# Replacements at the interface of a nanobody designed against HapK

The starting design is a 119-residue nanobody modeled against HapK, a REDY-like protein from Atribacterota. It uses all three CDR loops to meet a site built from the target's helices and strands.

Target sequence: MKQMQVIINLFNLKPGADAEEFKKWSKKVDQRTAPSQKGVYSLKVVELKKNDKGVNYQFAEIIKVLSNEAWEEALKTDEMIEVVKQWGKWGDSSSLVSWYGDLF

Starting nanobody: QVQLVESGGGLVQAGGTLKLSCAASGSFFPLYNMAWYRQAPGKQRELVASIEVSDSTNYADSVKGRFTISKDNAENTLYLRMNSLKPEDTAVYYCKAERGGYLPPGDYWGQGTQVTVSS

Here is the predicted structure of the unmutated complex.
């Protein structure tokens, strides 16, 4: 049986973006739509407050999926394409750093 | 996982117009930030124009008002309409795709198409 997989994304918002608007949208739209897709168990977003190494990102996104393949299939749906388009209103994709891992 | 093929380059007189196309393979085209770069002989490759997943566009100062970037998600195709061409626009033009969010990391480049503007 395959281990469940996790995607961790760190990112910043675009300069001047409204963070409160983003958080409301994220909770209402992104975090509800992604888990409605087959093989996507959860998408949670954390507002990062501080770290002890001086590396600063505003947000972490934790996506728990059956597999990376299931995530790729979810991304092909009209619903998820629209979510990614809307995320792009606030998200700075050039800041995005991703980890893909196995949950153990 | 993405293959990009440019077309539409050629020889044109100064003041003329060209439309470049970049056909993308794969099912994730709407999720990429797309861009045109160019490289003239002896110079570094430079950004010409970009269009994000959100449809936000950006242009190099040297082409503002003359070039228009656009995309057609249904046809998986990126475009660059180039008006009022100048000899200094002569370069190989490259299509680039990079993730707009949620996709695995990776940048993809086309092979390039030559644009030559005669005086």
């Amino acid at each position: 049986m395959k281990q469940m997989q996790v995607i961790i994304n760190l990112f910043n918002l675009k300069p001047g973006a409204d963070a409160e608007e983003f958080k409301k949208w994220s909770k209402k739209v992104d975090q509800r739509t992604a888990p409605s897709q087959k093989g996507v168990y959860s998408l949670k977003v954390v507002e990062l407050k501080k770290n002890d190494k001086g590396v600063n990102y505003q947000f972490a996104e934790i996506i728990k999926v059956l597999s990376n393949e299931a995530w790729e299939e979810a991304l092909k749906t009209d619903e998820m394409i629209e979510v990614v388009k809307q995320w792009g209103k606030w998200g700075d994709s050039s800041s995005l750093v991703s980890w893909y891992g196995d949950l153990f | 996982q993405v293959q990009l093929v440019e077309s539409g380059g050629g020889l044109v007189q100064a003041g003329g117009t060209l439309k470049l196309s970049c056909a993308a393979s794969g099912s994730f085209f709407p999720l990429y930030n797309m861009a045109w770069y160019r490289q003239a002989p002896g110079k570094q490759r430079e950004l010409v124009a970009s269009i994000e997943v959100s449809d936000s566009t950006n242009y190099a100062d040297s082409v503002k008002g003359r070039f228009t970037i656009s995309k057609d998600n249904a046809e998986n195709t990126l475009y660059l309409r180039m008006n009022s061409l100048k000899p200094e626009d002569t370069a190989v033009y490259y299509c680039k795709a990079e993730r707009g969010g949620y996709l695995p990391p990776g940048d993809y480049w086309g092979q390039g198409t030559q644009v030559t503007v005669s005086s």

Numbering runs sequentially along each chain, with no antibody scheme. All structures and binding outcomes here are computed, not measured, and may be mistaken.

In CDR1, S27, F28, P30 and L31 cover a helical patch that includes target L75, K76 and I81, while N33 hydrogen-bonds to target S93. In CDR2, E52 and D55 pair with target K14 and K85, and V53 rests on target V84 and K85. In CDR3, R99 and P104 reach target L96, S98 and Y100, and Y102 sits among hydrophobic side chains with hydrogen bonds to target D30 and E61.

Each variant is built on the current lead, meaning the best design so far, and compared with it.

## G100L

G100, in the binder's CDR3, only grazes target W87 and S93. Predicted binding with G100L worsens sharply.

The leucine meets target S93, but neighboring R99 loses its hold on target L96, and F28 comes off target L75. The loop probably lacks room for a side chain here, or needs a backbone shape that glycine allows.

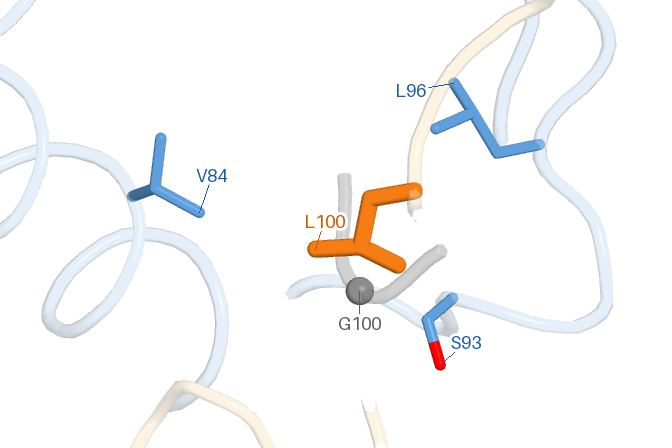
G100L beside target V84, S93 and L96, with the old side chain in gray, the new one in orange and target residues in blue. Dashes in these pictures mark polar contacts in a single prediction; a bond that most other predictions lack is treated as absent in the text.

## G100D

The same glycine, close to target W87 and S93, becomes aspartate. The calculation for G100D gives much weaker binding.

The variant has no reliable pose, so there are no contacts to interpret. With both a greasy and a charged replacement faring badly, the likely problem is having a side chain at all.

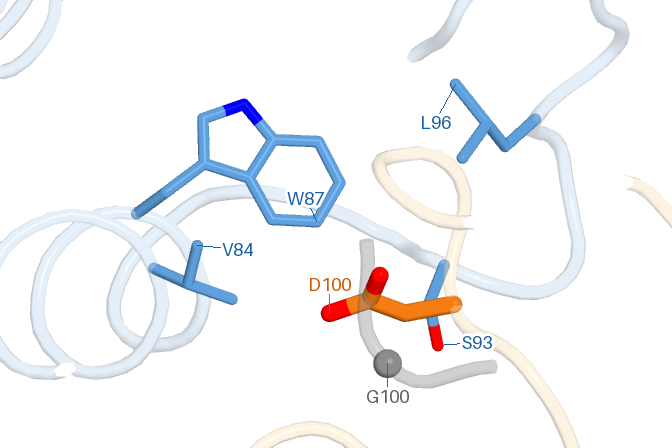
G100D laid onto the earlier design's pose, near target V84, W87, S93 and L96.

## P30T/S54N/Y102L

Binder P30 rests on target I81, and S54 skims target K14, K85, G88 and K89. Y102 bonds to target D30, E61 and W71 and also lies against L75, M80 and V84. The modeled complex suggests that these replacements greatly loosen binding.

T30 hardly reaches target I81, while N54 gains a hydrogen bond to the backbone of target G88. L102 keeps target W71, L75 and V84 but abandons both acids. Leaving those carboxylates without a partner is a plausible cost, though the three replacements cannot be separated.

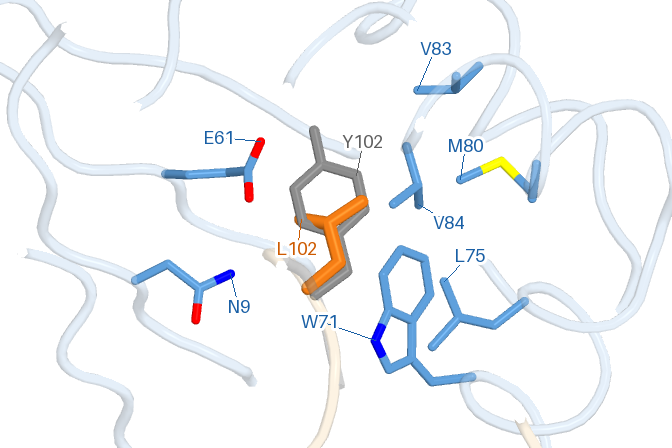
Y102L among target residues including E61, W71, L75, M80 and V84.

## E52R

Binder E52 forms a salt bridge with target K14. The nanobody carrying E52R is predicted to bind far less well than the current lead.

The arginine puts a positive charge next to that lysine. Trading attraction for repulsion probably explains the loss.

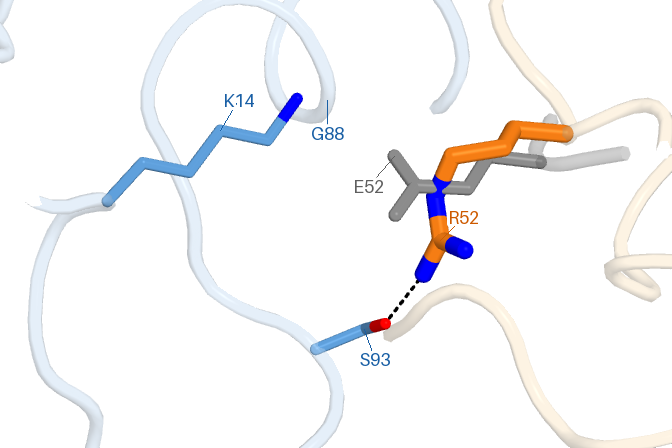
E52R near target K14, G88 and S93.

## P105L

P105, in the binder's CDR3, brushes target S98 and Y100. Modeled binding with P105L worsens greatly.

Leucine finds no lasting contact. Binder S27 gains a hydrogen bond to target K76, but R99 loses its bond to the target L96 backbone and Y102 leaves target M80. Proline restricts backbone rotation, so it may be holding the loop in shape for its neighbors.

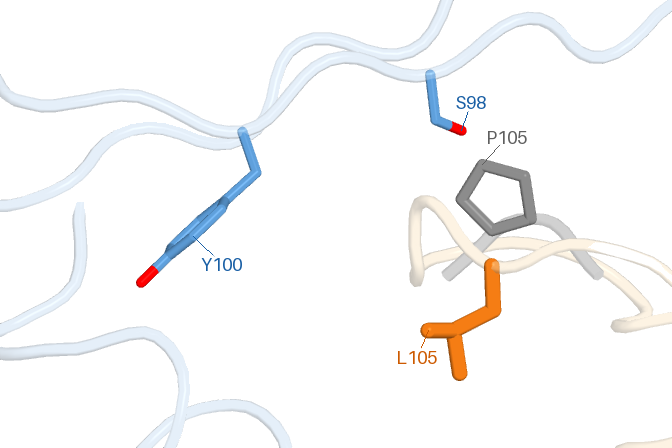
P105L beside target S98 and Y100.

## R99Q

Binder R99 lies along target L96 and hydrogen-bonds to both its backbone and target S98. For R99Q, computed binding is weaker.

Glutamine still touches L96 and bonds to S98, but misses the backbone bond. Binder Y102 and P104 also slip off target M80 and Y100, respectively. The shorter side chain seems to do only part of arginine's job.

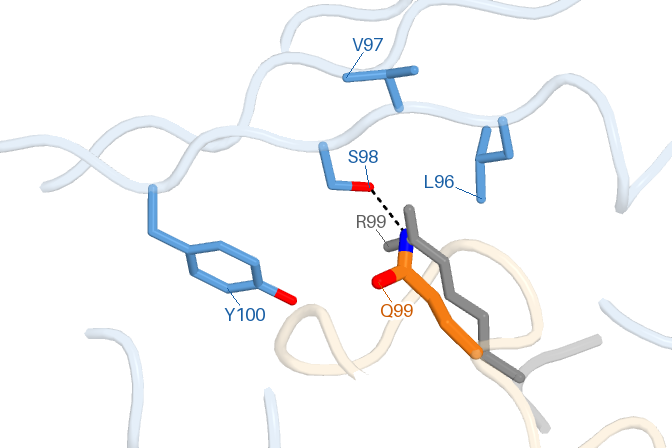
R99Q alongside target L96, V97, S98 and Y100.

## D55E/R99H

Binder D55 pairs with target K85, and R99 engages target L96 and S98. The model suggests that D55E/R99H loosens binding relative to the current lead.

E55 keeps the salt bridge and also leans on the lysine, whereas H99 makes no persistent contact. At target L75, binder L103 arrives and F28 leaves. Histidine's shorter reach is the likelier culprit, although neither replacement is tested alone.

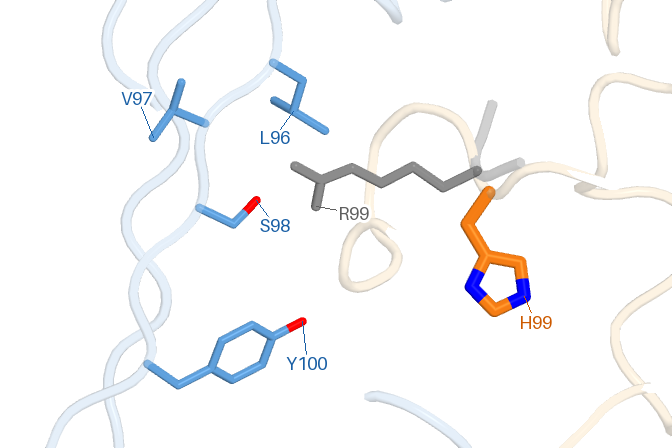
R99H near target L96, V97, S98 and Y100.

## Y102I

Binder Y102 links the target's acidic D30 and E61 with its hydrophobic W71, L75, M80 and V84. With Y102I, the nanobody falls far behind the current lead in predicted binding.

Isoleucine settles against target N9, E61, W87 and L96, with none of the tyrosine's hydrogen bonds. Binder L103 picks up target L75, but P30, V53 and D55 lose contacts along the helix carrying target I81, V84 and K85. The tyrosine apparently helps seat the whole nanobody.

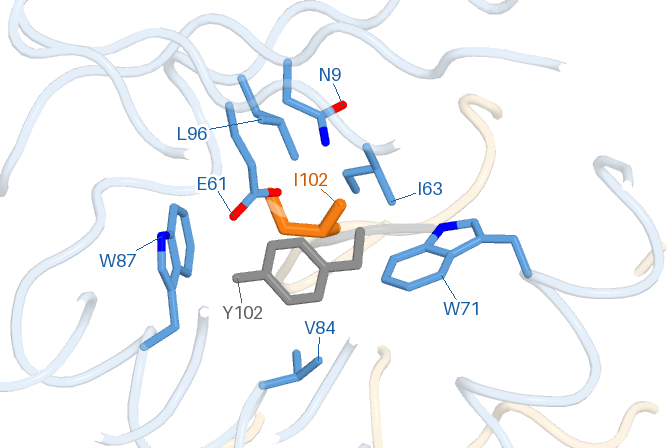
Y102I among target residues including N9, E61, W71, W87 and L96.

## L31P/E52I

Binder L31 nestles against target L75, I81 and V84, and E52 pairs with target K14. Expected binding with L31P/E52I worsens severely.

No trustworthy pose emerges. Proline could distort CDR1 and shrink its hydrophobic contact, and isoleucine cannot form a salt bridge. Either or both could be responsible.

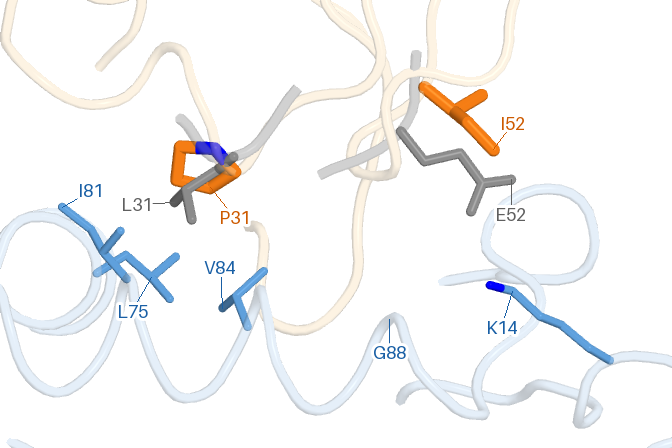
L31P/E52I with target K14, L75, I81, V84 and G88.

## S56D

S56, in the binder's CDR2, has no consistent contact with the target. Computed binding for S56D is tighter, and this variant becomes the current lead.

The aspartate forms a salt bridge with target K14, joining binder E52 at that lysine. The gain probably comes from putting an idle position to work without giving up another contact. It also fits the charge preference seen with E52R.

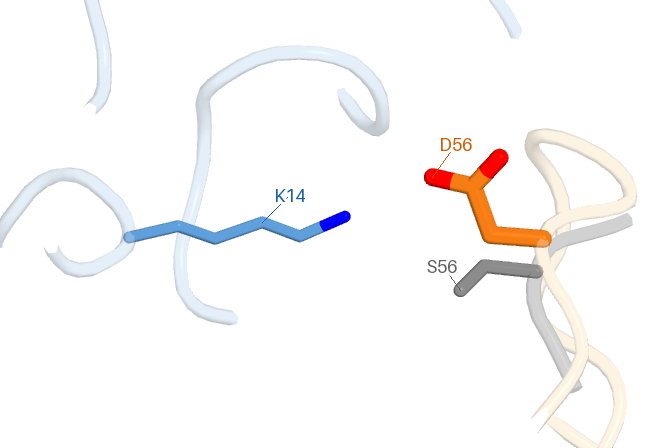
S56D beside target K14.

## G101Y/Y102L

Binder G101 lightly touches target V84, W87, S93 and L96. In the current lead, Y102 bonds to target D30, E61 and W71 and also contacts L75, V84 and W87. The modeled complex suggests that G101Y/Y102L tightens binding, and both replacements are carried forward.

Y101 takes over the hydrogen bonds to target D30 and E61 and lies against V84 and W87. L102 covers target W71, L75 and V84, keeping the backbone bond to W71. Binder P105 gains target S98, while the bonds from R99 to the target L96 backbone and from G100 to target S93 disappear.

Two residues now seem to share the work of one. Y102L also appeared in P30T/S54N/Y102L, but there nothing stepped in to partner the acids.

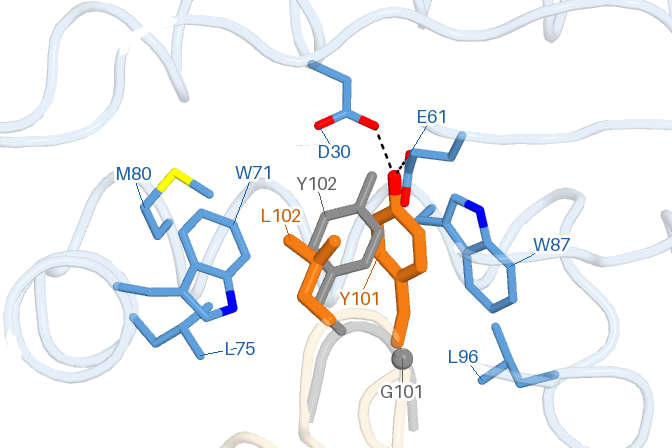
G101Y/Y102L among target residues including D30, E61, W71, L75 and W87.

## Y101F

Binder Y101 hydrogen-bonds to target D30 and E61, with its ring against V84 and W87. The Y101F variant is predicted to underperform the current lead by a wide margin.

Phenylalanine touches target F11, E61, V84 and W87 but cannot make those bonds. Elsewhere, binder P105 gains target Y100 and P30 loses target I81. Since only a hydroxyl is removed, this is good evidence that the acidic pocket needs a hydrogen-bond donor.

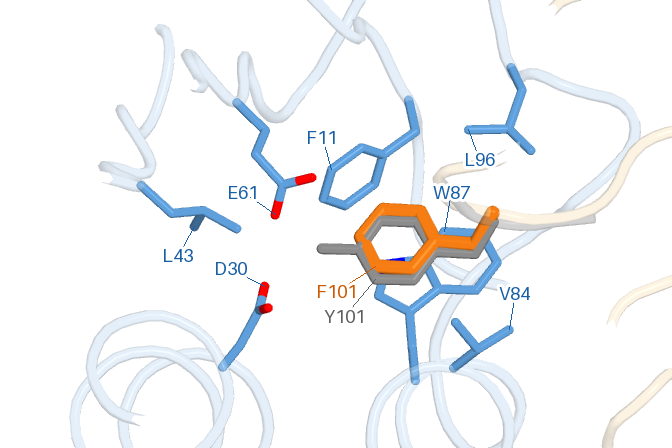
Y101F among target residues including F11, D30, E61, V84 and W87.

## R99V

In the current lead, binder R99 rests on target L96 and bonds to target S98. Predicted binding with R99V worsens greatly.

Valine holds neither contact. Binder Y101 shifts away from target D30 toward L96, and L103 displaces L31 at target L75. Reach and a polar tip probably both matter, though lost contacts alone do not explain why the histidine variant suffers less.

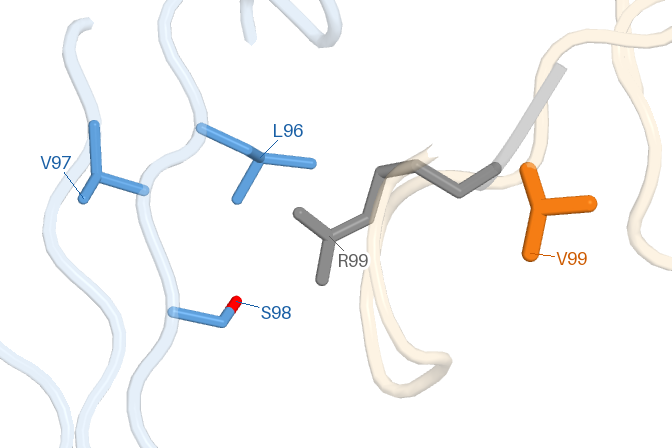
R99V near target L96, V97 and S98.

## R99F/Y101L/L102V

Binder R99 engages target L96 and S98, Y101 bonds to target D30 and E61, and L102 covers target W71, L75 and V84. Together, the replacements give far weaker computed binding.

The pose is too uncertain to read. Stripping the polar groups from positions 99 and 101 is a plausible cause, given the single replacements there, but the share of each change is unknown.

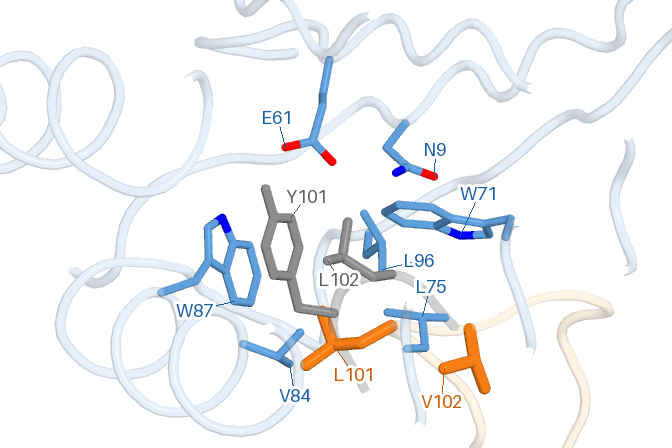
Y101L/L102V with target residues including E61, W71, L75, V84 and W87.

## Y101H

This variant returns to binder Y101, the partner of target D30 and E61 and neighbor of V84 and W87. The model suggests that Y101H leaves binding about unchanged, so the current lead keeps its tyrosine.

Histidine bonds to target E61 and sits against F11, W87 and L96, without engaging D30. Set beside Y101F, this suggests that a ring able to donate a hydrogen bond to E61 is enough.

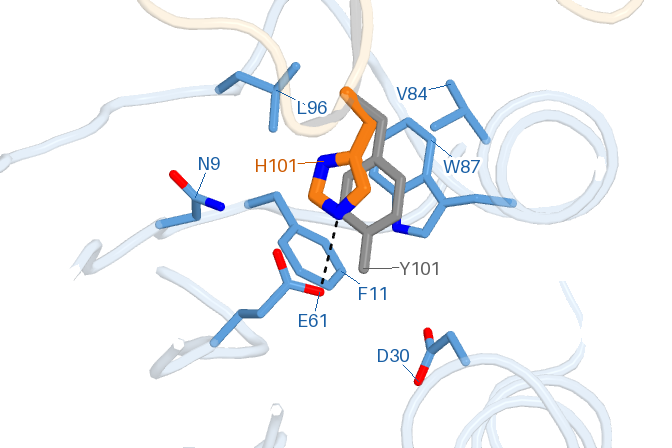
Y101H among target residues including F11, D30, E61, W87 and L96.

## L31M/S54E/P104A

Binder L31 contacts target L75, I81 and V84, S54 now rests on target G88, and P104 lies against target Y100. The nanobody carrying all three replacements trails the current lead badly in predicted binding.

M31 keeps leucine's partners, and E54 adds a salt bridge to target K14. However, A104 scarcely reaches target Y100, and binder P30 loses target I81. Removing a CDR3 proline may be the main cost, as with P105L, but that is not isolated. An extra salt bridge is no guarantee of a better design.

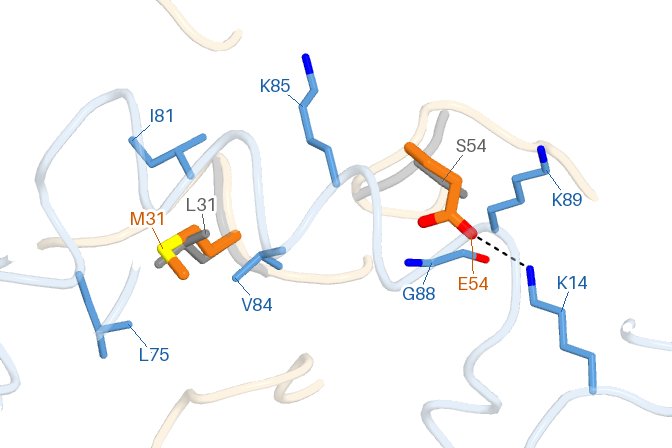
L31M/S54E with target residues including K14, L75, I81, V84 and G88.

## P30A/S54N/D107S

Binder P30 touches target I81, S54 touches target G88, and D107 has no stable target contact. Predicted binding with P30A/S54N/D107S improves, and all three are kept.

N54 lies against target K85 and G88 and hydrogen-bonds to the G88 backbone, while binder R99 regains its bond to the target L96 backbone. A30 only grazes target I81, and S107 stays clear of the target. Asparagine's amide suits an accessible glycine backbone and may contribute, but S54N is never tested alone and also appears in the much weaker P30T/S54N/Y102L.

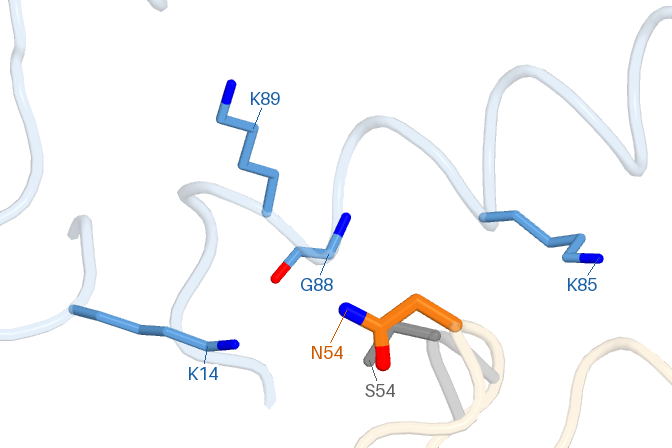
S54N beside target K14, K85, G88 and K89.

## The final design

The best design overall carries P30A/S54N/S56D/G101Y/Y102L/D107S. It is predicted to bind far better than the starting nanobody, with a confidently modeled interface.

Final nanobody: QVQLVESGGGLVQAGGTLKLSCAASGSFFALYNMAWYRQAPGKQRELVASIEVNDDTNYADSVKGRFTISKDNAENTLYLRMNSLKPEDTAVYYCKAERGYLLPPGSYWGQGTQVTVSS

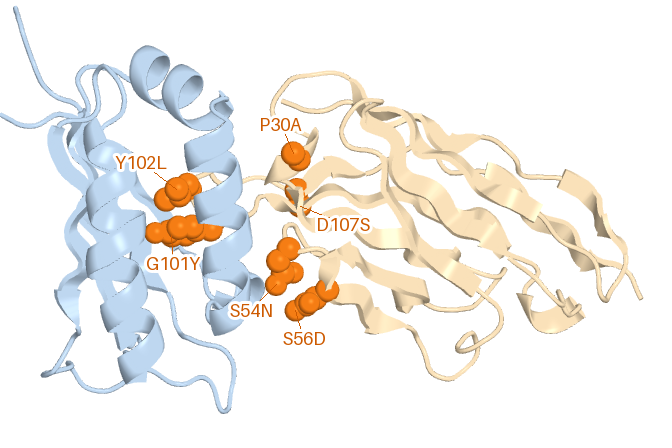
The final complex, with the target in pale blue, the binder in pale orange and side chains that differ from the start as orange spheres.

## What this target wants from a binder

The predictions favor a ring with a hydrogen-bond donor in the pocket at target D30 and E61, supplied by tyrosine or histidine at binder position 101. With that in place, leucine at 102 suits target W71, L75 and V84. Binder F28, L31 and V53 cover the adjoining helical surface with hydrophobic side chains.

Around target K14, the models favor acids at binder positions 52 and 56. Along target L96 and S98, they prefer the long, polar arginine at 99. Asparagine at 54 fits the target G88 backbone, though its own contribution is unproven.

The predictions argue against a positive charge near target K14, a purely hydrophobic residue facing the acidic pocket, and shorter side chains at binder position 99. They also favor keeping binder G100, P105 and probably P104, which touch little of the target but appear to shape the loop that carries the main contacts.